Engineer: The target is a PAS domain S-box-containing protein from Maledivibacter halophilus.

Target sequence: MELPEDMNFKKIFVDKSIKRVIADEEKIETILKEMGKYSEEDELNCGTCGYDTCREKAQAIFEGKADSKICLPYMRNKSESLTNVIFEYSPNVIFLLNKELKVLEFNPSAERIFKIGARDIKGKPISMIIDDSDFCDVLMEKENIFAKKIVYSDYNVVLLQNILYLKDQEVLLVIMSNITKEEKQNKELIKVKKNAADAAQNVIDKQMRVAQEIASLLGETTAETKATLTRLKKIALAEDGDIT

Starting nanobody, numbered sequentially along the chain: QVQLVETGGGLVQTGGSLRLSCKASGRDFSIPAMGWFRQAPGKERDFVAKILWLSGITTYADSVKGRFTISRDNASNMVYLLMNNLKPEDTAVYYCAAAVVPRGGTILDSDADYWGQGTQVTVSS

Folding the sequences together gives this model.
Amino acid sequence: MELPEDMNFKKIFVDKSIKRVIADEEKIETILKEMGKYSEEDELNCGTCGYDTCREKAQAIFEGKADSKICLPYMRNKSESLTNVIFEYSPNVIFLLNKELKVLEFNPSAERIFKIGARDIKGKPISMIIDDSDFCDVLMEKENIFAKKIVYSDYNVVLLQNILYLKDQEVLLVIMSNITKEEKQNKELIKVKKNAADAAQNVIDKQMRVAQEIASLLGETTAETKATLTRLKKIALAEDGDIT
Amino acid sequence: QVQLVETGGGLVQTGGSLRLSCKASGRDFSIPAMGWFRQAPGKERDFVAKILWLSGITTYADSVKGRFTISRDNASNMVYLLMNNLKPEDTAVYYCAAAVVPRGGTILDSDADYWGQGTQVTVSS
Repeated sequence: MELPEDMNFKKIFVDKSIKRVIADEEKIETILKEMGKYSEEDELNCGTCGYDTCREKAQAIFEGKADSKICLPYMRNKSESLTNVIFEYSPNVIFLLNKELKVLEFNPSAERIFKIGARDIKGKPISMIIDDSDFCDVLMEKENIFAKKIVYSDYNVVLLQNILYLKDQEVLLVIMSNITKEEKQNKELIKVKKNAADAAQNVIDKQMRVAQEIASLLGETTAETKATLTRLKKIALAEDGDIT
Repeated sequence: QVQLVETGGGLVQTGGSLRLSCKASGRDFSIPAMGWFRQAPGKERDFVAKILWLSGITTYADSVKGRFTISRDNASNMVYLLMNNLKPEDTAVYYCAAAVVPRGGTILDSDADYWGQGTQVTVSS
């Protein structure tokens, strides 16, 4: 209800219902952006938060009647979109298998590593491209596998595999990291260390041979000295006690 | 279940060429790889070449690399071995082979789950 202009502030000061302020479009859009809603598409208008529309909630936030920034349906939608981006752009091999070990999902990194398109493997057994023994073991024993190194010589890769059985969904989630370069570097490091150890052993062997030669020479000299001193001892004993 | 039938063997002169064919028949083709092995008289069966069915990746024994070409036709379930520049040491019975899952090994490394009857290839001097 709007007051006449000539009714000044005398009645207004006692009736706070006439002080209601309706936010203009600019303020509503600012509040919606603070809620993470940048377009009409983001305004789900689902009623879950207790307001009929996202704009009614924005008006309530402007008035100080609602604390604003959580829209659970919107946050769920953003989380699902981010999950899809991770699947598509992850450098790790990611695929899902059903209980028959048939491929449900196969991300782009898996396509690159195994050189097959997702459309050509979906619905088919994973055993058509790689050994399925570990996947069978996880399904049968219900024990997940984490960080297990596996070599796929046919694809020239070394992968670090993680296999999770998701009981509620009855699927296997397989995530593999490509460690081929790191394994090659580690093997070269081990080879360098072995060569260095072999070189050190050769030096040790040479020093031991030299030490043995010195000891032999010292032994010969000592034997000569002992013979000389023994002869001197016999002479000394013969001079002191040889009466005979 | 899976049956493999080879054709195309025969007698050829040194430096000649032959093309072996292998038709796979039976139930659904969920076989990850097919290939060729050979067995010379008095010798063990040796790996020659393989092709991974879905990816098309090929692998060859060192003794035939550059001379032999394996290929496949998915529509007809055929595998081919084109053998060029044949030598007398290539004389052997050639077996088409197919493998399912090898536990802990390379597909079609030294053994297979299904074998054809074999086809004789003789390379004369």

All structures and binding outcomes here are computed, not measured.

Does R103Y in the binder's CDR3 improve binding, or is it a liability?

Analyst: Neither; it's predicted to be neutral. R103 rests against the target's S133, while the tyrosine only grazes S133 and D131. Losing the charge and loosening that contact cost little, which suggests this position contributes little. The parent sequence stays as it is.

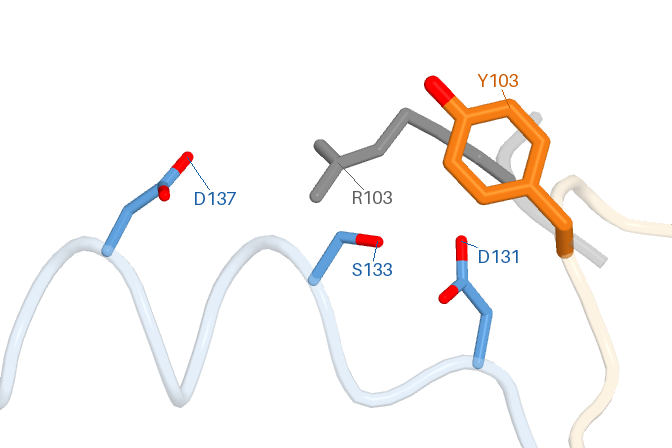
R103Y near the target's D131, S133 and D137, with the old side chain gray, the new one orange and target residues blue. Only one of the repeated predictions is pictured each time, with dashes for its possible hydrogen bonds; the text counts only contacts that most of the models share.

Engineer: How would you classify the effect of K50Q in CDR2 together with I107N in CDR3: is binding increased, decreased or unchanged?

Analyst: Sharply decreased, in the prediction. In the parent sequence, both residues hold the target's D154, K50 through a salt bridge and I107 through a backbone hydrogen bond. The variant has no reliably modelled placement. Glutamine cannot supply the positive charge, and asparagine might unsettle the loop, but the two effects can't be separated. Neither mutation is kept.

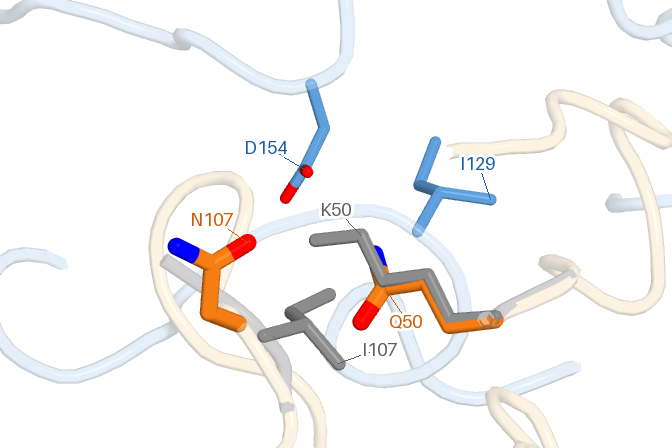
K50Q and I107N laid onto the parent's pose, beside the target's I129 and D154.

Engineer: Is S30T in CDR1, combined with I57T in CDR2, harmful or helpful?

Analyst: Harmful, apparently: predicted binding falls, so both are dropped. Binder position 30 touches the target's M128 as either serine or threonine. I57 lies against the target's K115 and Y155, whereas T57 only brushes K115 and D154. A shorter, more polar side chain probably covers the lysine's carbon chain and the tyrosine ring less well, though neither mutation appears alone.

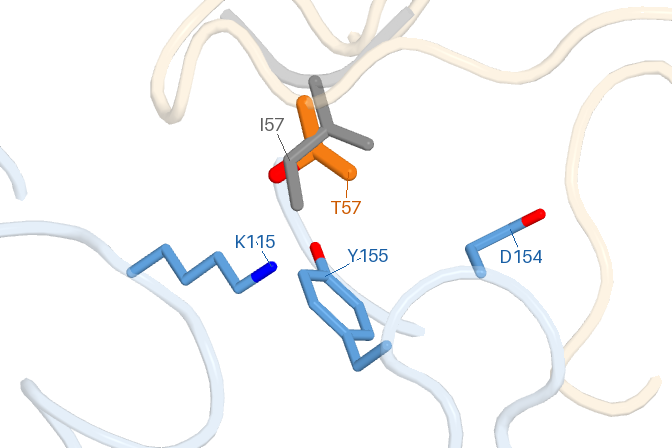
I57T beside the target's K115, D154 and Y155.

Engineer: Does L54T in CDR2 improve binding, or is it a liability?

Analyst: It's a predicted liability. L54 nestles against a hydrophobic patch formed by the target's I116, M128 and I129, and threonine reaches only I116. Elsewhere, the binder's L52 picks up the target's D154 and its P102 picks up S127 and I130, while V101 leaves the target's D131 and R103 leaves S133. The gains apparently don't repay the lost hydrophobic coverage, and leucine stays.

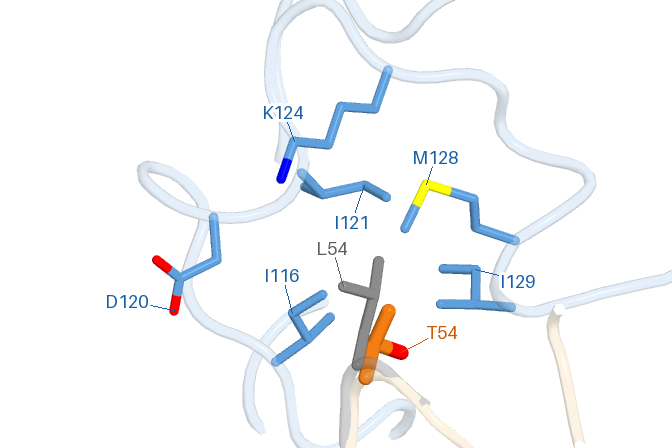
L54T among the target's I116, D120, I121, K124, M128 and I129.

Engineer: Next door in CDR2, does S55W leave binding increased, decreased or unchanged?

Analyst: Greatly decreased, by prediction. S55 sits against K115 in a target loop, and with tryptophan the complex can't be modelled with confidence. The large ring may not fit where serine does, although there is no dependable structure to confirm a clash. The parent sequence keeps serine.

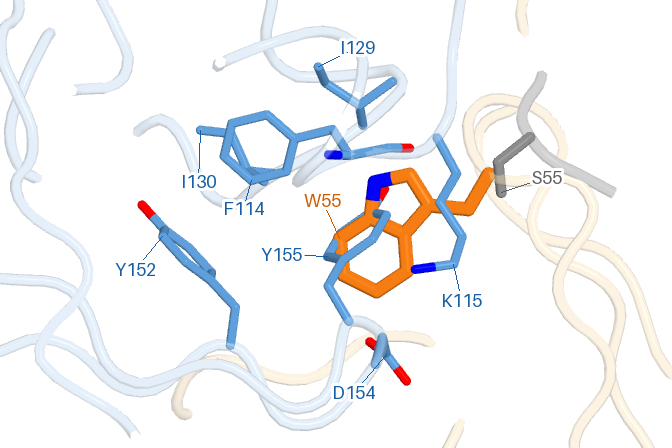
S55W laid onto the parent's pose, with the target's F114, K115, Y152, D154 and Y155 among the residues around it.

Engineer: Is K50R in CDR2 harmful or helpful?

Analyst: Harmful, according to the prediction, so lysine stays. Arginine still forms the salt bridge with the target's D154, and the only contact lost is between the binder's R103 and the target's S133. That doesn't really explain the drop. The broad guanidinium group may fit less comfortably than lysine's compact amine; positive charge alone does not seem sufficient.

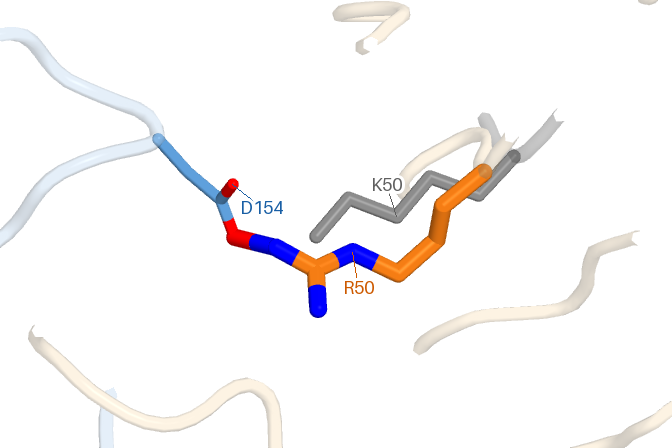
K50R beside the target's D154.

Engineer: Do G104N and T106Q, both in CDR3, improve binding, or are they a liability?

Analyst: Neither; the pair is modelled as neutral and isn't carried forward. Binder position 104 skims the target's D131 before and after. T106 skims the target's S153 and D154, and Q106 just D154. The binder's L52 gains contact with D154, while V101 and R103 lose D131 and S133. The new amides could form hydrogen bonds but seem to find no firm partner.

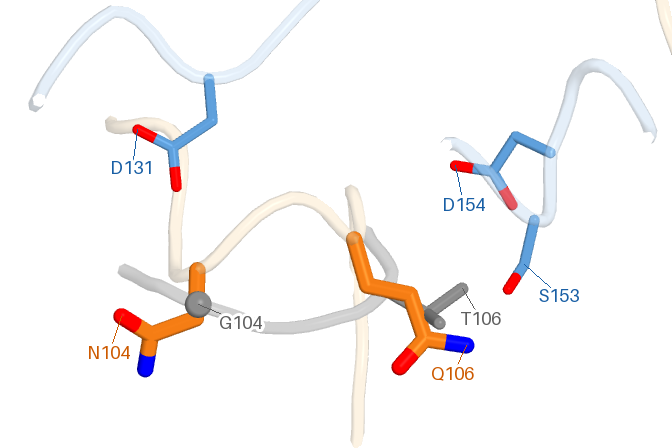
G104N and T106Q near the target's D131, S153 and D154.

Engineer: Classify P102A in CDR3: is binding increased, decreased or unchanged?

Analyst: Increased, in the prediction. P102 makes only glancing contact with the target's D131. A102 forms a backbone-to-backbone hydrogen bond with the target's S127 and tucks against I130. Further along, the binder's G105 gains a backbone-to-backbone bond with the target's S153, though V101 and R103 give up D131 and S133.

Proline restricts the backbone and has no amide hydrogen to donate. Alanine removes both limits while staying small, which plausibly lets the loop settle against the target. P102A joins the parent sequence.

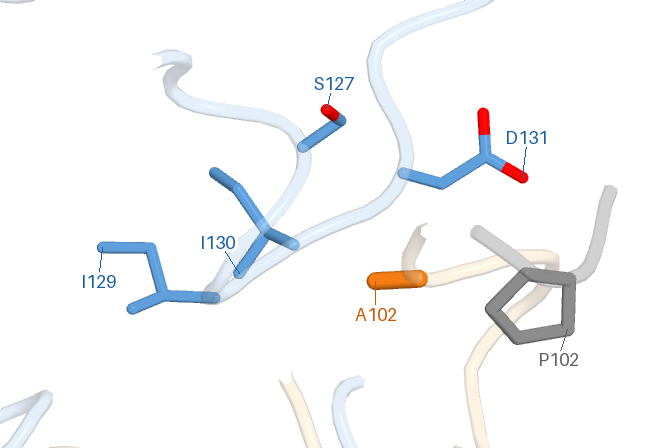
P102A with the old binder laid onto the new pose, beside the target's S127, I129, I130 and D131.

Engineer: On that parent sequence, is S55L in CDR2 harmful or helpful?

Analyst: Very harmful, going by the prediction, and it is discarded. Serine's contact with the target's K115 gives way to a complex with no trustworthy arrangement. Leucine is smaller than tryptophan and might be expected to suit the target's nearby F114 and I116, yet it too may need more room than there is.

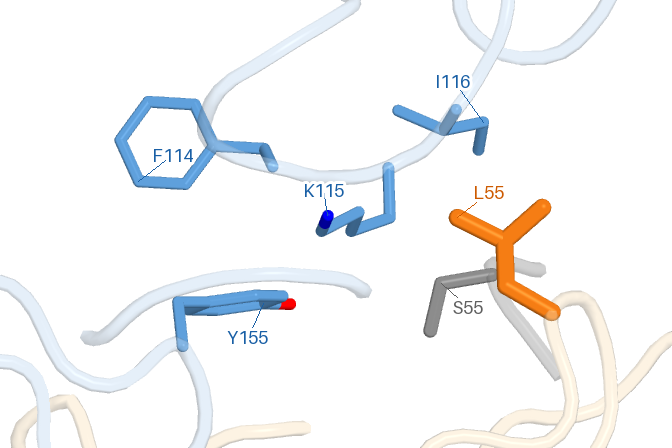
S55L near the target's F114, K115, I116 and Y155.

Engineer: Does S55R improve binding, or is it a liability?

Analyst: It's predicted to be a severe liability, so serine remains. Again no convincing placement emerges. Arginine would put a long, positive side chain where serine meets the target's K115. Repulsion could contribute, but it wouldn't account for the uncharged replacements.

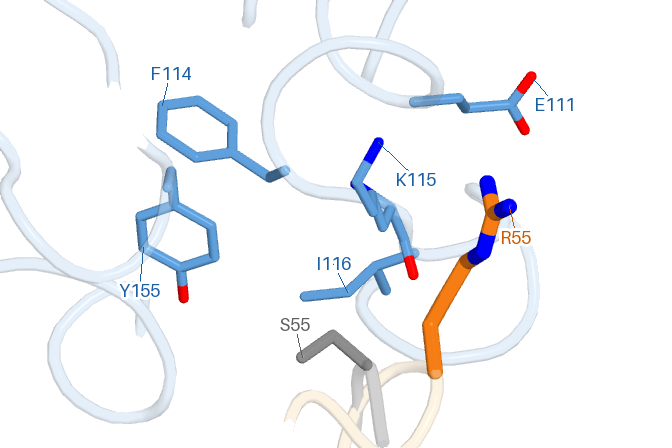
S55R laid onto the parent's pose, near the target's E111, F114, K115, I116 and Y155.

Engineer: And with S55D, is binding increased, decreased or unchanged?

Analyst: Predicted binding is greatly decreased, and the mutation is set aside. Aspartate could in principle pair with the target's K115, but the binder's position becomes uncertain here too. Aromatic, aliphatic, positive and negative replacements all fare badly, and all are larger than serine. I infer a tight space, or a CDR2 turn that depends on serine.

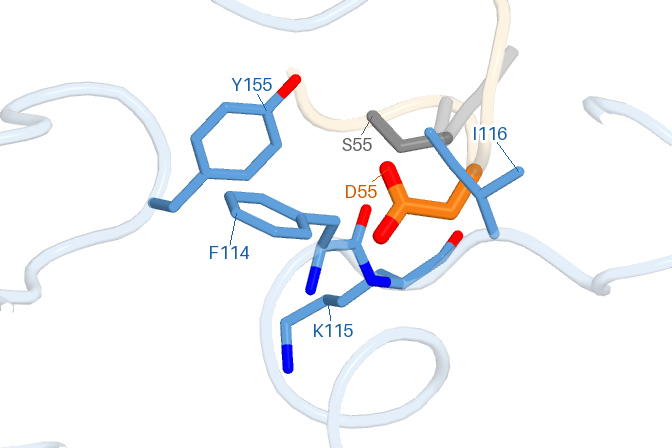
S55D laid onto the parent's pose, near the target's F114, K115, I116 and Y155.

Engineer: Is P32Y in CDR1, together with L52R in CDR2, harmful or helpful?

Analyst: Strongly harmful, as modelled, and neither is kept. In the parent sequence, P32 leans on the target's M128, and L52 on D154 and Y155. The variant yields no credible complex. Tyrosine may crowd the methionine, and arginine brings charge and length to a spot filled by a nonpolar side chain. Either or both could be responsible.

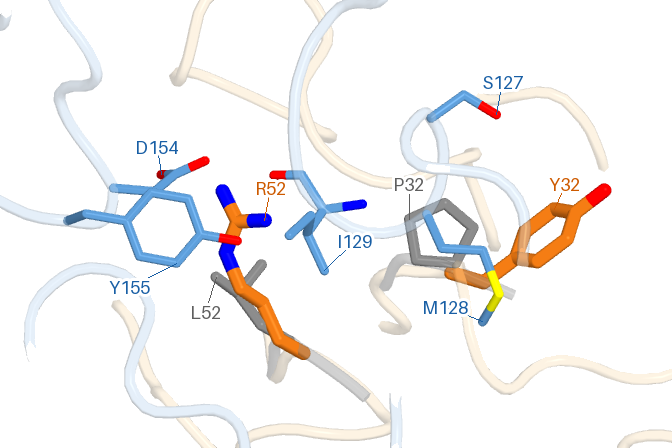
P32Y and L52R laid onto the parent's pose, with the target's S127, M128, I129, D154 and Y155.

Engineer: Does P32A in CDR1, with V100N in CDR3, improve binding, or is it a liability?

Analyst: It improves predicted binding, and both mutations enter the parent sequence. A32 keeps proline's contact with the target's M128, and binder position 100 has no consistent target contact as valine or asparagine. The contacts therefore don't explain the gain. The loops' own conformations may benefit, but neither mutation can be credited alone.

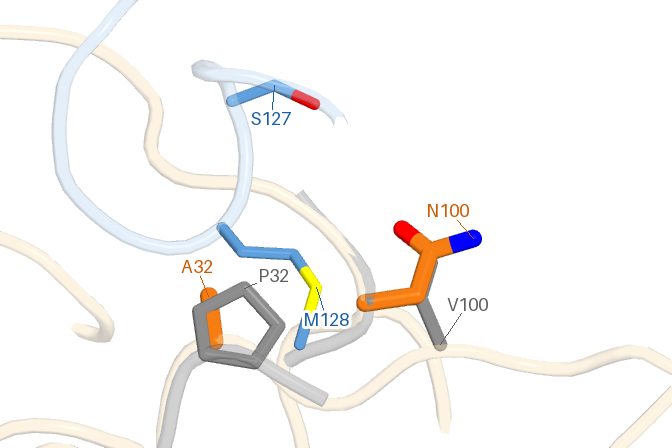
P32A and V100N near the target's S127 and M128.

Engineer: Classify A102R in CDR3: increased, decreased or unchanged?

Analyst: Heavily decreased, in the prediction. A102 has its backbone bond with the target's S127 and its contact with I130, whereas arginine merely grazes S127 and the binder shifts. CDR3 also loses the hydrogen bonds from G104, G105 and I107 to the target's D131, S153 and D154, respectively.

The binder's V101 finds the target's P125 and M128, but its D109 ends up near the target's D154, putting negative charges together. Arginine seems too large to let the loop lie close, so alanine stays.

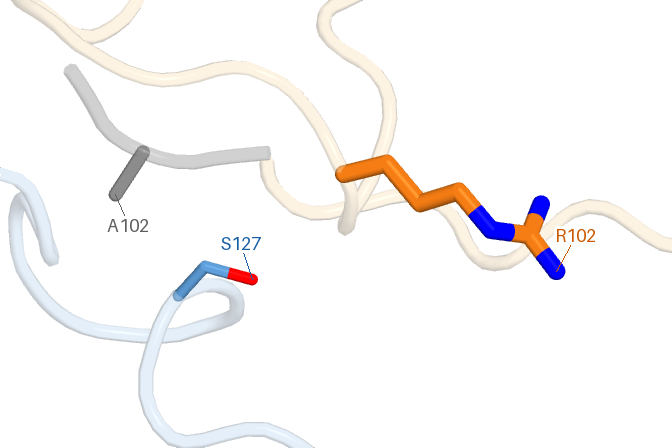
A102R with the old binder laid onto the new pose, beside the target's S127.

Engineer: Are L54G and I57S together, both in CDR2, harmful or helpful?

Analyst: Very harmful, the prediction says. L54 covers the target's I116, M128 and I129, while glycine only brushes K115 and I116. I57 covers the target's K115 and Y155, while serine only brushes K115. Both remove nonpolar surface, consistent with the threonine variants, though their shares of the loss are unknown. Neither is kept.

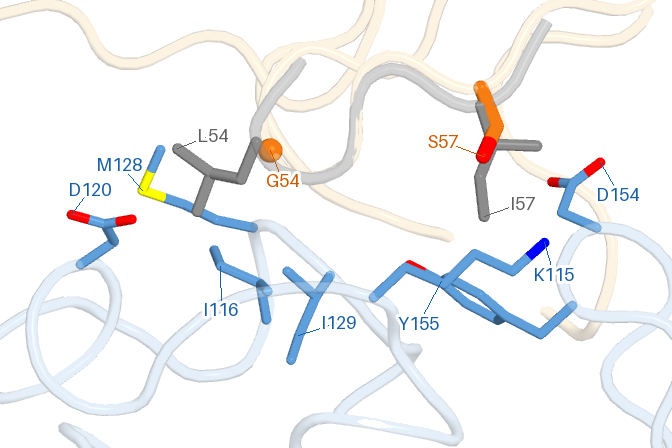
L54G and I57S among the target's K115, I116, D120, M128, I129, D154 and Y155.

Engineer: Which design comes out best overall?

Analyst: The one carrying P32A, V100N and P102A. Its predicted binding is far better than the starting nanobody's, and its interface is modelled with confidence.

Final sequence: QVQLVETGGGLVQTGGSLRLSCKASGRDFSIAAMGWFRQAPGKERDFVAKILWLSGITTYADSVKGRFTISRDNASNMVYLLMNNLKPEDTAVYYCAAANVARGGTILDSDADYWGQGTQVTVSS

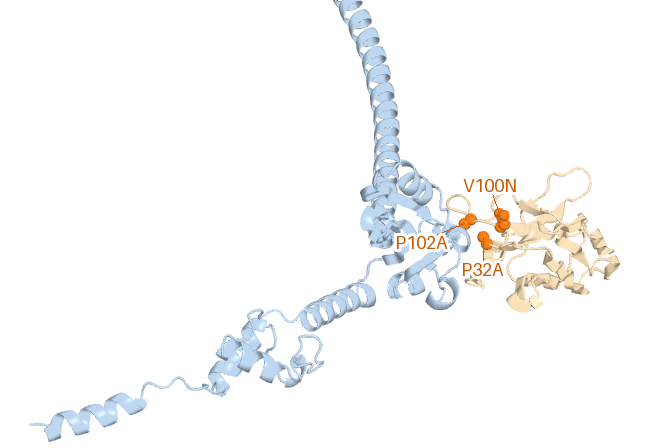
The final complex, with the target pale blue, the binder pale orange and the side chains that differ from the start as orange spheres.

Engineer: What does this target want from a binder?

Analyst: The predictions favor hydrophobic side chains in CDR2: L54 over the target's I116, M128 and I129, and probably L52 and I57 against its Y155. They favor lysine at binder position 50 for the salt bridge with the target's D154, and serine at 55 beside its K115. In CDR1, the small S30 and A32 meet the target's M128.

In CDR3, they favor backbone hydrogen bonding, with a small alanine at 102 bonding to the target's S127, and G104, G105 and I107 bonding to its D131, S153 and D154. The side chains at binder positions 103, 104 and 106 appear more forgiving, although they were varied only before P102A.

The predictions argue against enlarging S55, shrinking L54, putting arginine at 50, or placing proline or arginine at 102. Based on paired mutations only, they also discourage removing the charge at 50, small polar residues at 57, and bulkier ones at 32 and 52.